# Changing a minibinder against a PapC-like C-terminal domain

The target is a PapC-like C-terminal domain-containing protein from the Pseudomonas syringae group.

Target sequence: MVRFKAIVGRRVQFELVRADGSKVPLGASVEDEQGRALAVVDPGSQALVLSEQDVGSLRVRWSDQSCQAAFSLPPRDPARAYERIRVTCQ

Starting binder: GKPIYYELIFVSKKTGKKYLFLLENKKDYKNLDEMFEFIKKITGKKITYILKIVDEKGNVIEKKEYDDQDEAYEDIKKLKQ

Predicted complex (target, then binder):
Amino acid sequence: MVRFKAIVGRRVQFELVRADGSKVPLGASVEDEQGRALAVVDPGSQALVLSEQDVGSLRVRWSDQSCQAAFSLPPRDPARAYERIRVTCQ
Amino acid sequence: GKPIYYELIFVSKKTGKKYLFLLENKKDYKNLDEMFEFIKKITGKKITYILKIVDEKGNVIEKKEYDDQDEAYEDIKKLKQ
């Protein structure tokens, strides 16, 4: 069975920074609040997520560690195909 | 429209799991080798590579598929801006 129409949303390149300033490792799993996998973190501590919400949070997991990143997206800009948003993951 | 970034998708042929990465700037392209090696390490060598070219409006204007890593890698390197 389907899934809902979770693919309708905004393309967001999240730049993730941990509270201590370090990077989130390559390969970390980015999940929604329900634990559904949304993306994998790239080598630059970035993840491309198709976000259905303008305000929410991501859970990021790797090994036996995790952090959470709250986000608030700017108003939609028709000149931008995607958003690039830096968030703290703690 | 005018292409502004690329989506690189690795699909495990064994599980169907997809790994999506955005390629736009020089930093992203510097990381390309590391991306390829990571994906091969966790999924093995049975991977479908998909490259999508995305325009300023968010439309996918071109999509290429590869089963050969070298072919995919070389085409992506040619897109470097």
């Amino acid at each position: 069975m389907v899934r809902f129409k979770a693919i309708v949303g905004r393309r967001v390149q999240f730049e993730l920074v941990r509270a201590d300033g370090s990077k989130v490792p390559l390969g970390a799993s980015v999940e929604d609040e329900q634990g559904r996998a949304l993306a994998v973190v790239d080598p630059g501590s970035q993840a491309l997520v198709l976000s259905e919400q303008d305000v929410g949070s991501l859970r990021v997991r790797w090994s036996d560690q995790s952090c959470q990143a709250a986000f608030s997206l700017p108003p939609r800009d028709p000149a931008r195909a995607y958003e690039r948003i830096r968030v703290t993951c703690q | 429209g005018k292409p502004i970034y690329y989506e690189l998708i690795f699909v495990s042929k064994k599980t169907g799991k997809k790994y999506l990465f955005l390629l736009e700037n020089k930093k992203d392209y510097k990381n390309l080798d590391e991306m390829f090696e990571f994906i091969k390490k966790i999924t093995g060598k049975k991977i479908t590579y998909i490259l999508k070219i995305v325009d300023e409006k968010g439309n996918v204007i071109e999509k290429k598929e590869y089963d050969d890593q070298d072919e995919a890698y070389e085409d992506i390197k040619k897109l470097k801006q």

All structures and binding outcomes here are computed predictions, and none has been measured.

## p.Tyr5Val + p.Tyr19Ile + p.Glu24Val + p.Glu56Met

The binder's Tyr5 and Glu24 both touch target Tyr82, and they bond to target Arg11 and Arg84 respectively. Its Tyr19 rests on target Val40, while Glu56 grazes a target loop. How is predicted binding affected?

Negatively, so the starting binder remains the working design. The valines still touch Tyr82, but their predecessors' hydrogen bonds and salt bridge are gone, a plausible cost.

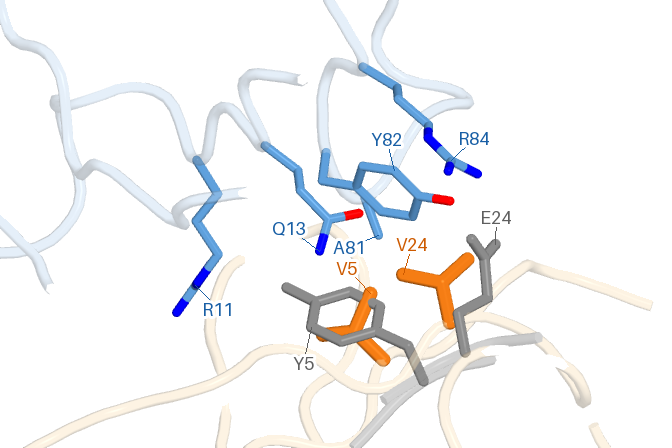
Changes p.Glu24Val + p.Tyr5Val near target Arg11, Tyr82 and Arg84, with old side chains gray, new ones orange and target residues blue. Dashes in these pictures mark polar contacts in a single prediction; the text follows the consensus of the predictions, so the two can differ.

## p.Glu24Val + p.Asp28Tyr + p.Asn31Tyr + p.Phe38Tyr

Besides Glu24, these changes replace Asp28, hydrogen-bonded to target Gln46, and two helix residues: Asn31 on target Pro43, and Phe38 on target Leu26 and Gly27. Is predicted binding left intact?

No, it is severely impaired. No reliable complex emerges, so the cause cannot be traced.

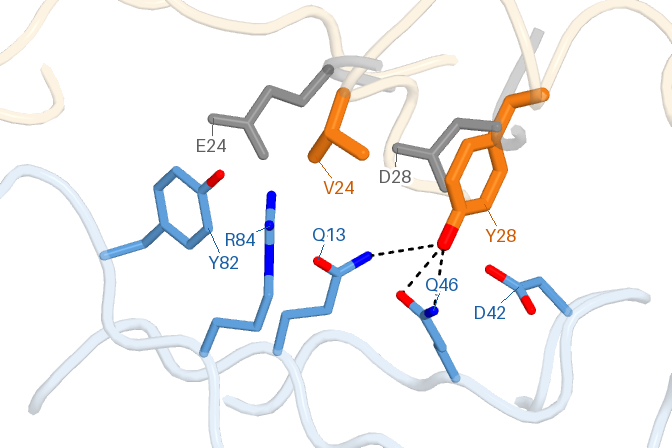
Changes p.Asp28Tyr + p.Glu24Val near target Asp42, Gln46 and Arg84.

## p.Glu34Gln + p.Gly58Pro

The binder's Glu34 lies against target Leu26 and Pro43, and its loop residue Gly58 skims Arg11 and Ala81. Is this variant a predicted improvement?

No, it is neither better nor worse, and is set aside. Gln34 keeps only Pro43 while Pro58 settles on Ala81, perhaps an even trade.

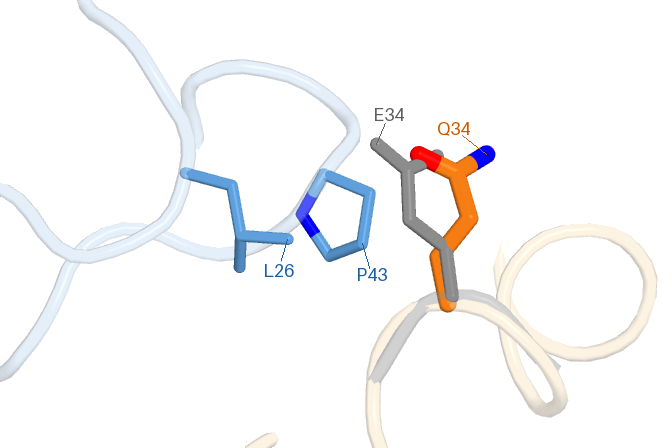
Change p.Glu34Gln beside target Leu26 and Pro43.

## p.Glu7Tyr

Glu7, on the binder's first strand, forms a salt bridge with target Arg11 and touches Leu48. What's the verdict?

Neutral: predicted binding is essentially unchanged, and Glu7 stays. The tyrosine lies against both target residues, so ring packing may make up for the lost charge pair.

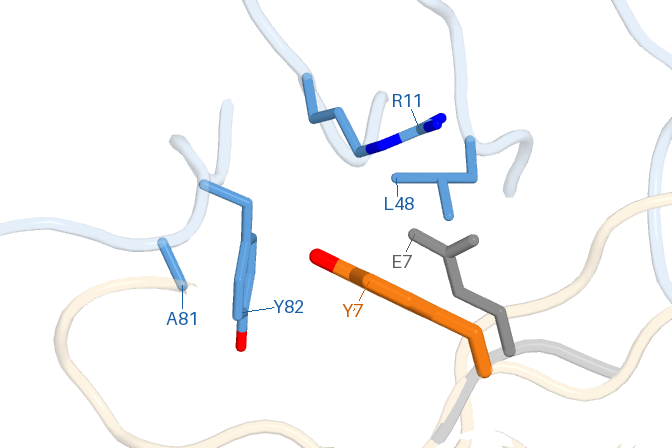
Change p.Glu7Tyr beside target Arg11 and Leu48.

## p.Leu20Ile + p.Phe38Asp

Leu20, on the binder's second strand, meets target Leu48, and Phe38 covers target Leu26 and Gly27. Up, down or flat for predicted binding?

Far down, with no dependable placement of the binder. A charge on a nonpolar patch could be costly, though isoleucine's branching may also matter.

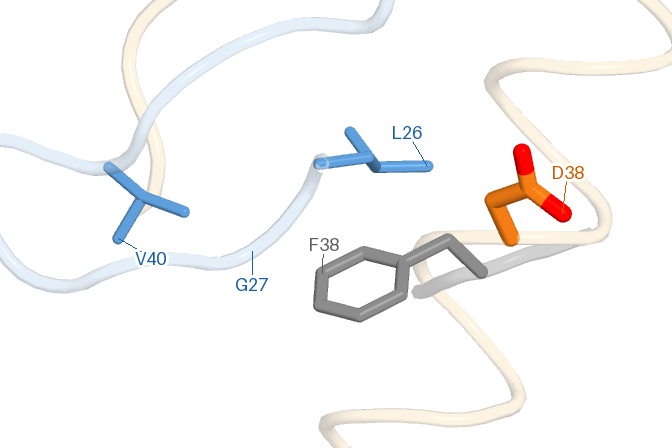
Change p.Phe38Asp near target Leu26, Gly27 and Val40.

## p.Tyr5Phe + p.Glu34Gln

The binder's Tyr5 hydrogen-bonds to target Arg11 and leans on Tyr82, while Glu34 touches target Leu26 and Pro43. Is this a worse binder than the working design?

No, it is predicted to bind far better and becomes the working design. Phe5 keeps Tyr82 and Gln34 keeps Pro43. Target Tyr82 trades its hydrogen bond and packing with binder Glu24 for the same with Glu7, and also meets binder Val54. Removing the hydroxyl may permit this rearrangement, though neither change is tested alone.

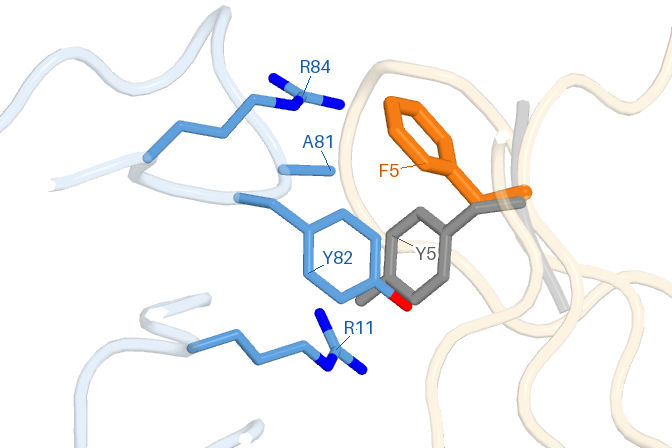
Change p.Tyr5Phe beside target Arg11 and Tyr82.

## p.Leu22Phe + p.Glu24Gln + p.Asp28Asn + p.Glu56Lys

The binder's Leu22 touches target Gln13 and Tyr82, Glu24 pairs with Arg84, and Asp28 bonds to Gln46. Its Glu56 now shares a backbone hydrogen bond with target Ala81. What happens to predicted binding?

It suffers badly, leaving no trustworthy complex. Crowding at position 22 or the loss of negative charge might be responsible.

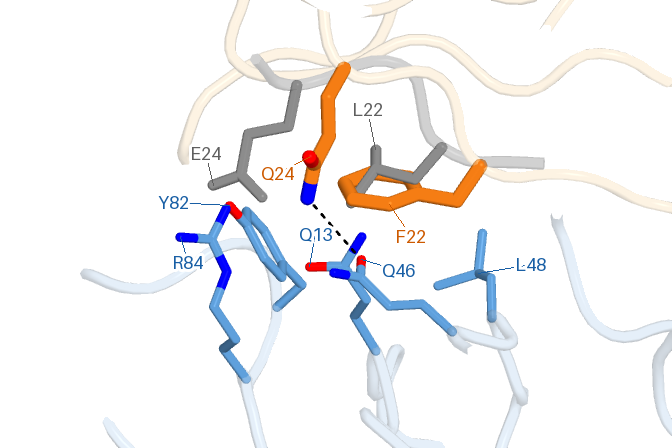
Changes p.Leu22Phe + p.Glu24Gln near target Gln13, Tyr82 and Arg84.

## p.Phe21Tyr

Phe21, on the binder's second strand, rests against target Asp42. Does adding a hydroxyl leave predicted binding intact?

No, it impairs it greatly. The ring still meets Asp42 but gains no hydrogen bond to the target, and target Tyr82 switches back from binder Glu7 to Glu24. A poorly accommodated hydroxyl may be shifting the interface.

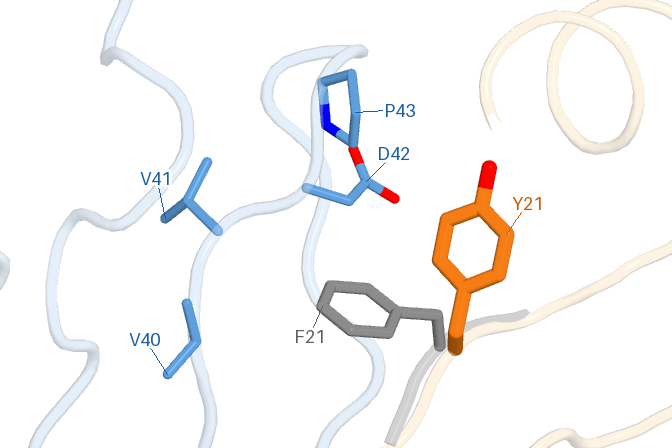
Change p.Phe21Tyr near target Val40 and Asp42.

## p.Phe5Tyr + p.Lys57Arg

The binder's Phe5 sits on target Tyr82, and Lys57 only brushes target Pro78 and Ala81. Does this variant improve predicted binding?

No, it is a regression. Tyr5 retains Tyr82, but binder Glu7 and Val54 lose it. Since Arg57 remains peripheral, the hydroxyl is the likelier cause.

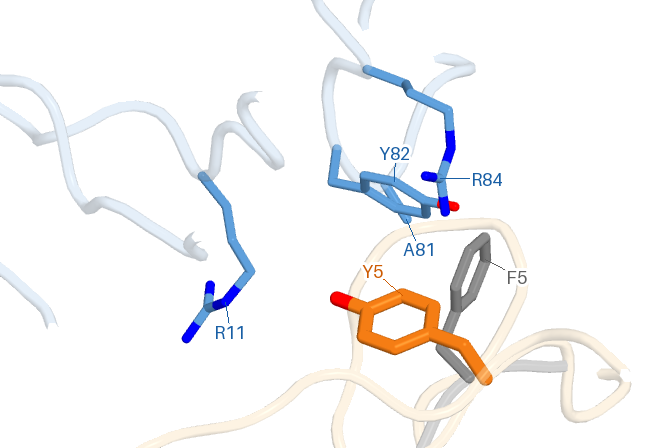
Change p.Phe5Tyr beside target Arg11 and Tyr82.

## p.Ile39Met

Ile39, in the binder's first helix, has no lasting contact with the target. What's the verdict here?

Favourable: predicted binding improves, and Met39 joins the working design. It makes no lasting contact either. Binder Asp28 leaves the like-charged target Asp42 but loses Gln46, and binder Val54 loses Tyr82, so the contacts give no clear explanation.

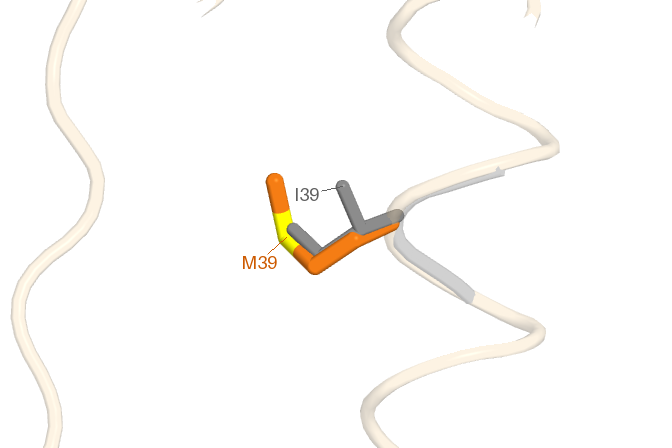
Change p.Ile39Met, with no target residue close enough to draw.

## p.Asn31Tyr

The binder's Asn31 lies against Pro43 in a target loop. Does predicted binding go up, down or stay flat?

Down. The tyrosine reaches Gly44 as well as Pro43, but finds no hydrogen bond on the target. Extra contact alone seems insufficient in these surroundings.

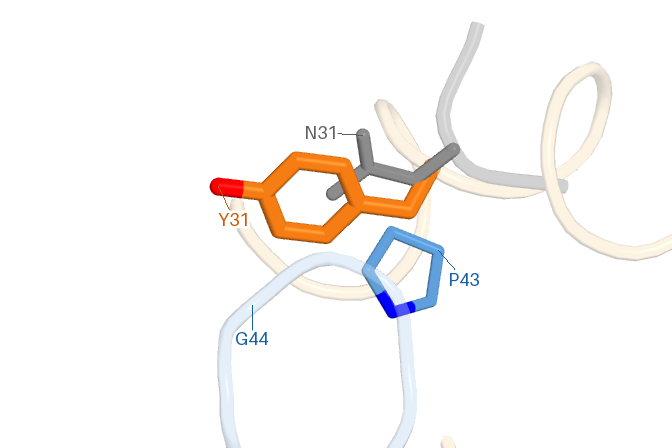
Change p.Asn31Tyr beside target Pro43 and Gly44.

## p.Phe21Ser + p.Glu24Val + p.Phe38Trp + p.Glu56Arg

The binder's Phe21 now covers target Val40 and Asp42, and Glu24 meets Gln13 and Arg84. Its Phe38 lies on target Leu26 and Gly27, and Glu56 bonds to Ala81. Is this variant a worse binder?

Yes, it is predicted to be much worse. Trp38 shifts toward Val40 and Arg56 keeps the backbone bond, but Ser21 and Val24 lose their partners, as do binder Tyr19 and Leu22. The second strand's packing appears to unravel.

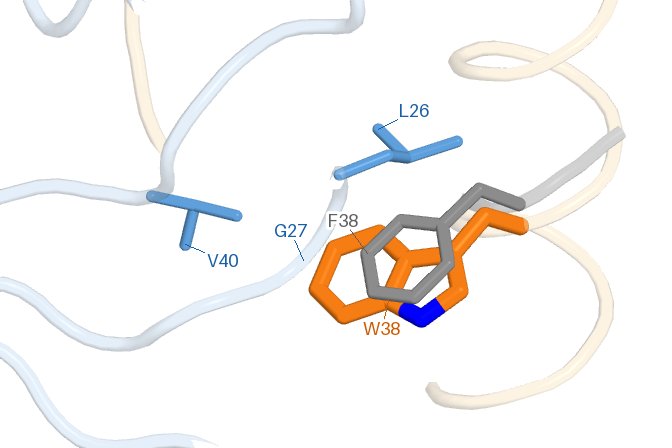
Change p.Phe38Trp near target Leu26, Gly27 and Val40.

## p.Gln34Glu + p.Thr48Ile + p.Glu56Pro + p.Gly58Lys

The binder's Gln34 touches target Pro43, while Thr48 makes no steady contact. Its Glu56 bonds to target Ala81, with Gly58 grazing Arg11 and Ala81. How does predicted binding respond?

Negatively, despite a new salt bridge from binder Lys27 to target Glu15. Glu34 swaps Pro43 for Leu26, and the backbone bond at position 56 disappears. Proline lacks an amide hydrogen and restricts the backbone, which may contribute.

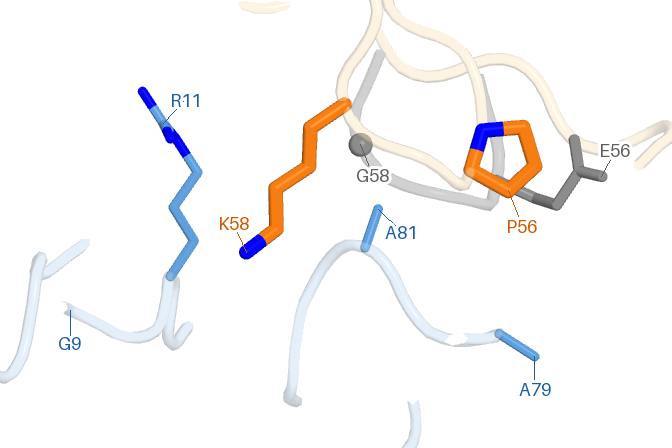
Changes p.Glu56Pro + p.Gly58Lys near target Arg11, Ala79 and Ala81.

## p.Leu20Met

The binder's Leu20 nestles against target Leu48. Does predicted binding survive this change?

Yes, essentially untouched, and the working design keeps leucine. Methionine makes the same contact, apparently as an equivalent nonpolar partner.

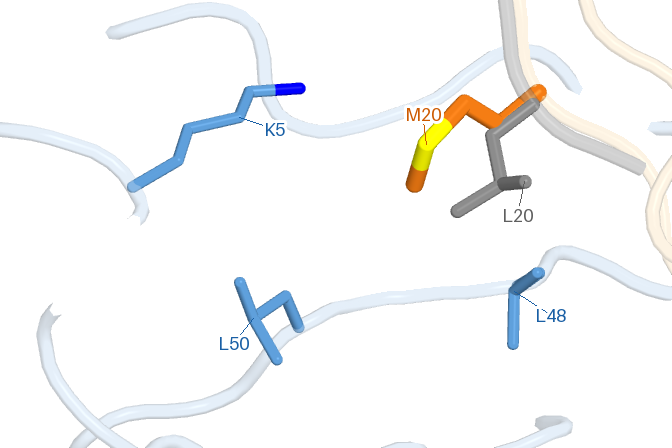
Change p.Leu20Met near target Leu48 and Leu50.

## p.Glu7Gln + p.Asn31Lys

The binder's Glu7 pairs with target Arg11, hydrogen-bonds to Tyr82 and touches Leu48. Its Asn31 meets target Pro43. Is this a predicted improvement?

No, a large regression. Lys31 keeps Pro43, while Gln7 holds Arg11 by a hydrogen bond and loses Tyr82. Tyrosine was tolerated at position 7 earlier, so the missing charge may not be the whole story, and Lys31 could share the blame.

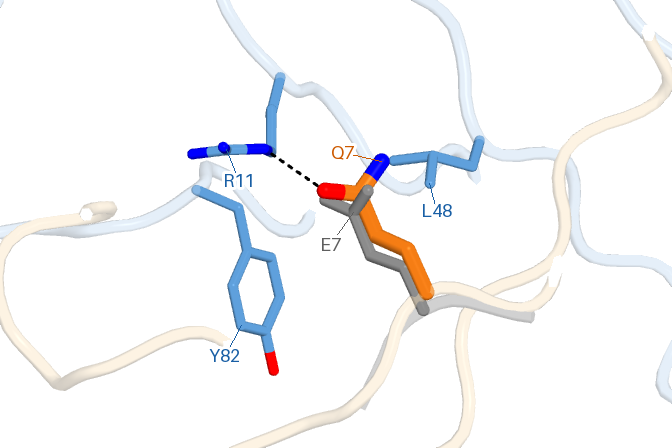
Change p.Glu7Gln beside target Arg11, Leu48 and Tyr82.

## p.Leu20Met + p.Tyr29Glu + p.Asn31Tyr + p.Phe38Ala

The binder's Leu20 meets target Leu48, Asn31 meets Pro43, and Phe38 meets Leu26 and Gly27. Its Tyr29 has no stable target contact. What's the verdict on this combination?

Favourable: predicted binding improves, and all four changes enter the working design. Met20 now also reaches target Leu50, Tyr31 hydrogen-bonds to Asp42, and Ala38 keeps Leu26. Binder Gly58 gains a backbone bond to target Arg11.

Alone, Met20 was neutral and Tyr31 unfavourable. Perhaps the smaller Ala38 lets the helix settle differently, though its role cannot be separated from that of Glu29.

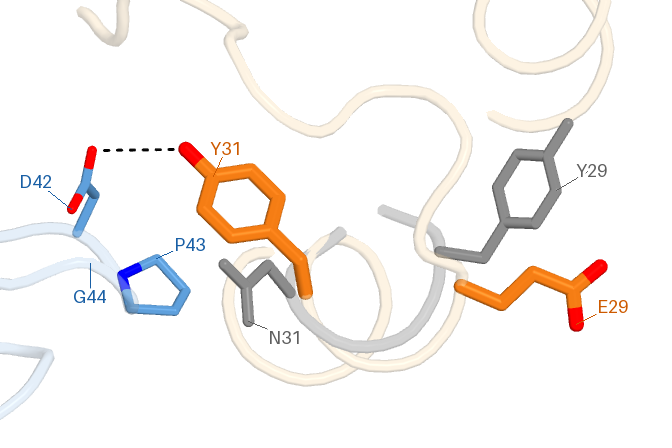
Changes p.Asn31Tyr + p.Tyr29Glu, with target Asp42, Pro43 and Gly44.

## p.Leu79Lys

Leu79, near the binder's C-terminus, makes no steady contact with the target. Up, down or flat for predicted binding?

Flat, and Leu79 stays. Lysine does not engage the target either, which probably explains the indifference.

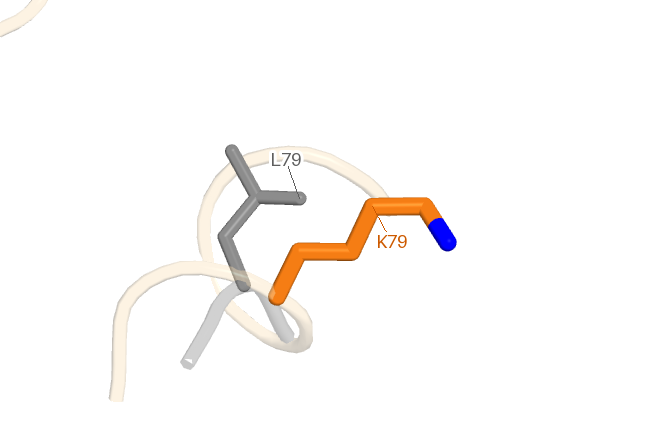
Change p.Leu79Lys, with no target residue near enough to show.

## What this target wants

The best design carries p.Tyr5Phe + p.Leu20Met + p.Tyr29Glu + p.Asn31Tyr + p.Glu34Gln + p.Phe38Ala + p.Ile39Met. Its modelled interface is confident, and it is predicted to bind far better than the starting binder.

Final binder: GKPIFYELIFVSKKTGKKYMFLLENKKDEKYLDQMFEAMKKITGKKITYILKIVDEKGNVIEKKEYDDQDEAYEDIKKLKQ

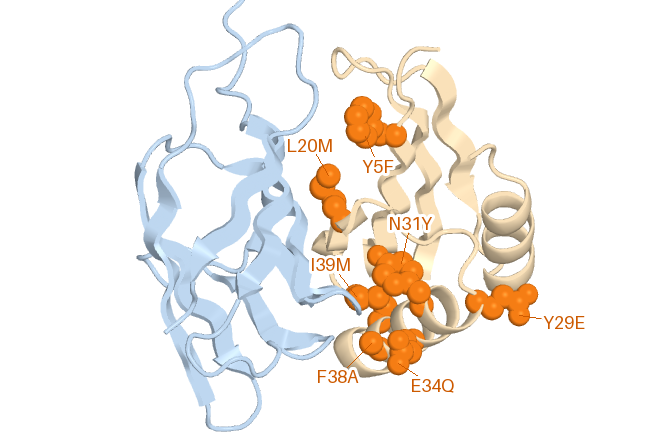
The final complex, with the target pale blue, the binder pale orange and side chains that differ from the start as orange spheres.

On the binder's first strand, the predictions favor Phe5 against target Ala81 and Tyr82, with Glu7 bridging Arg11 and Tyr82. The second strand supplies packing: Tyr19 on target Val40, methionine or leucine at 20 on Leu48, Phe21 on Val40 and Asp42, and Leu22 on Gln13 and Tyr82. Binder Glu24 offers an acid to target Arg84, and every variant replacing it fares worse, though always alongside other changes.

In the helix, the predictions favor Tyr31, Gln34 and Met35 around target Pro43, with a small Ala38 on Leu26 and Met39 away from the interface. Tyr31 is favored only in the combination where it bonds to target Asp42. The loop at binder positions 56 and 58 adds backbone bonds to target Ala81 and Arg11.

The clearest thing to avoid is a hydroxyl on the ring at binder position 21. With less certainty, the predictions also disfavor tyrosine at 5, glutamine at 7, a charged or larger residue at 38, and proline at 56.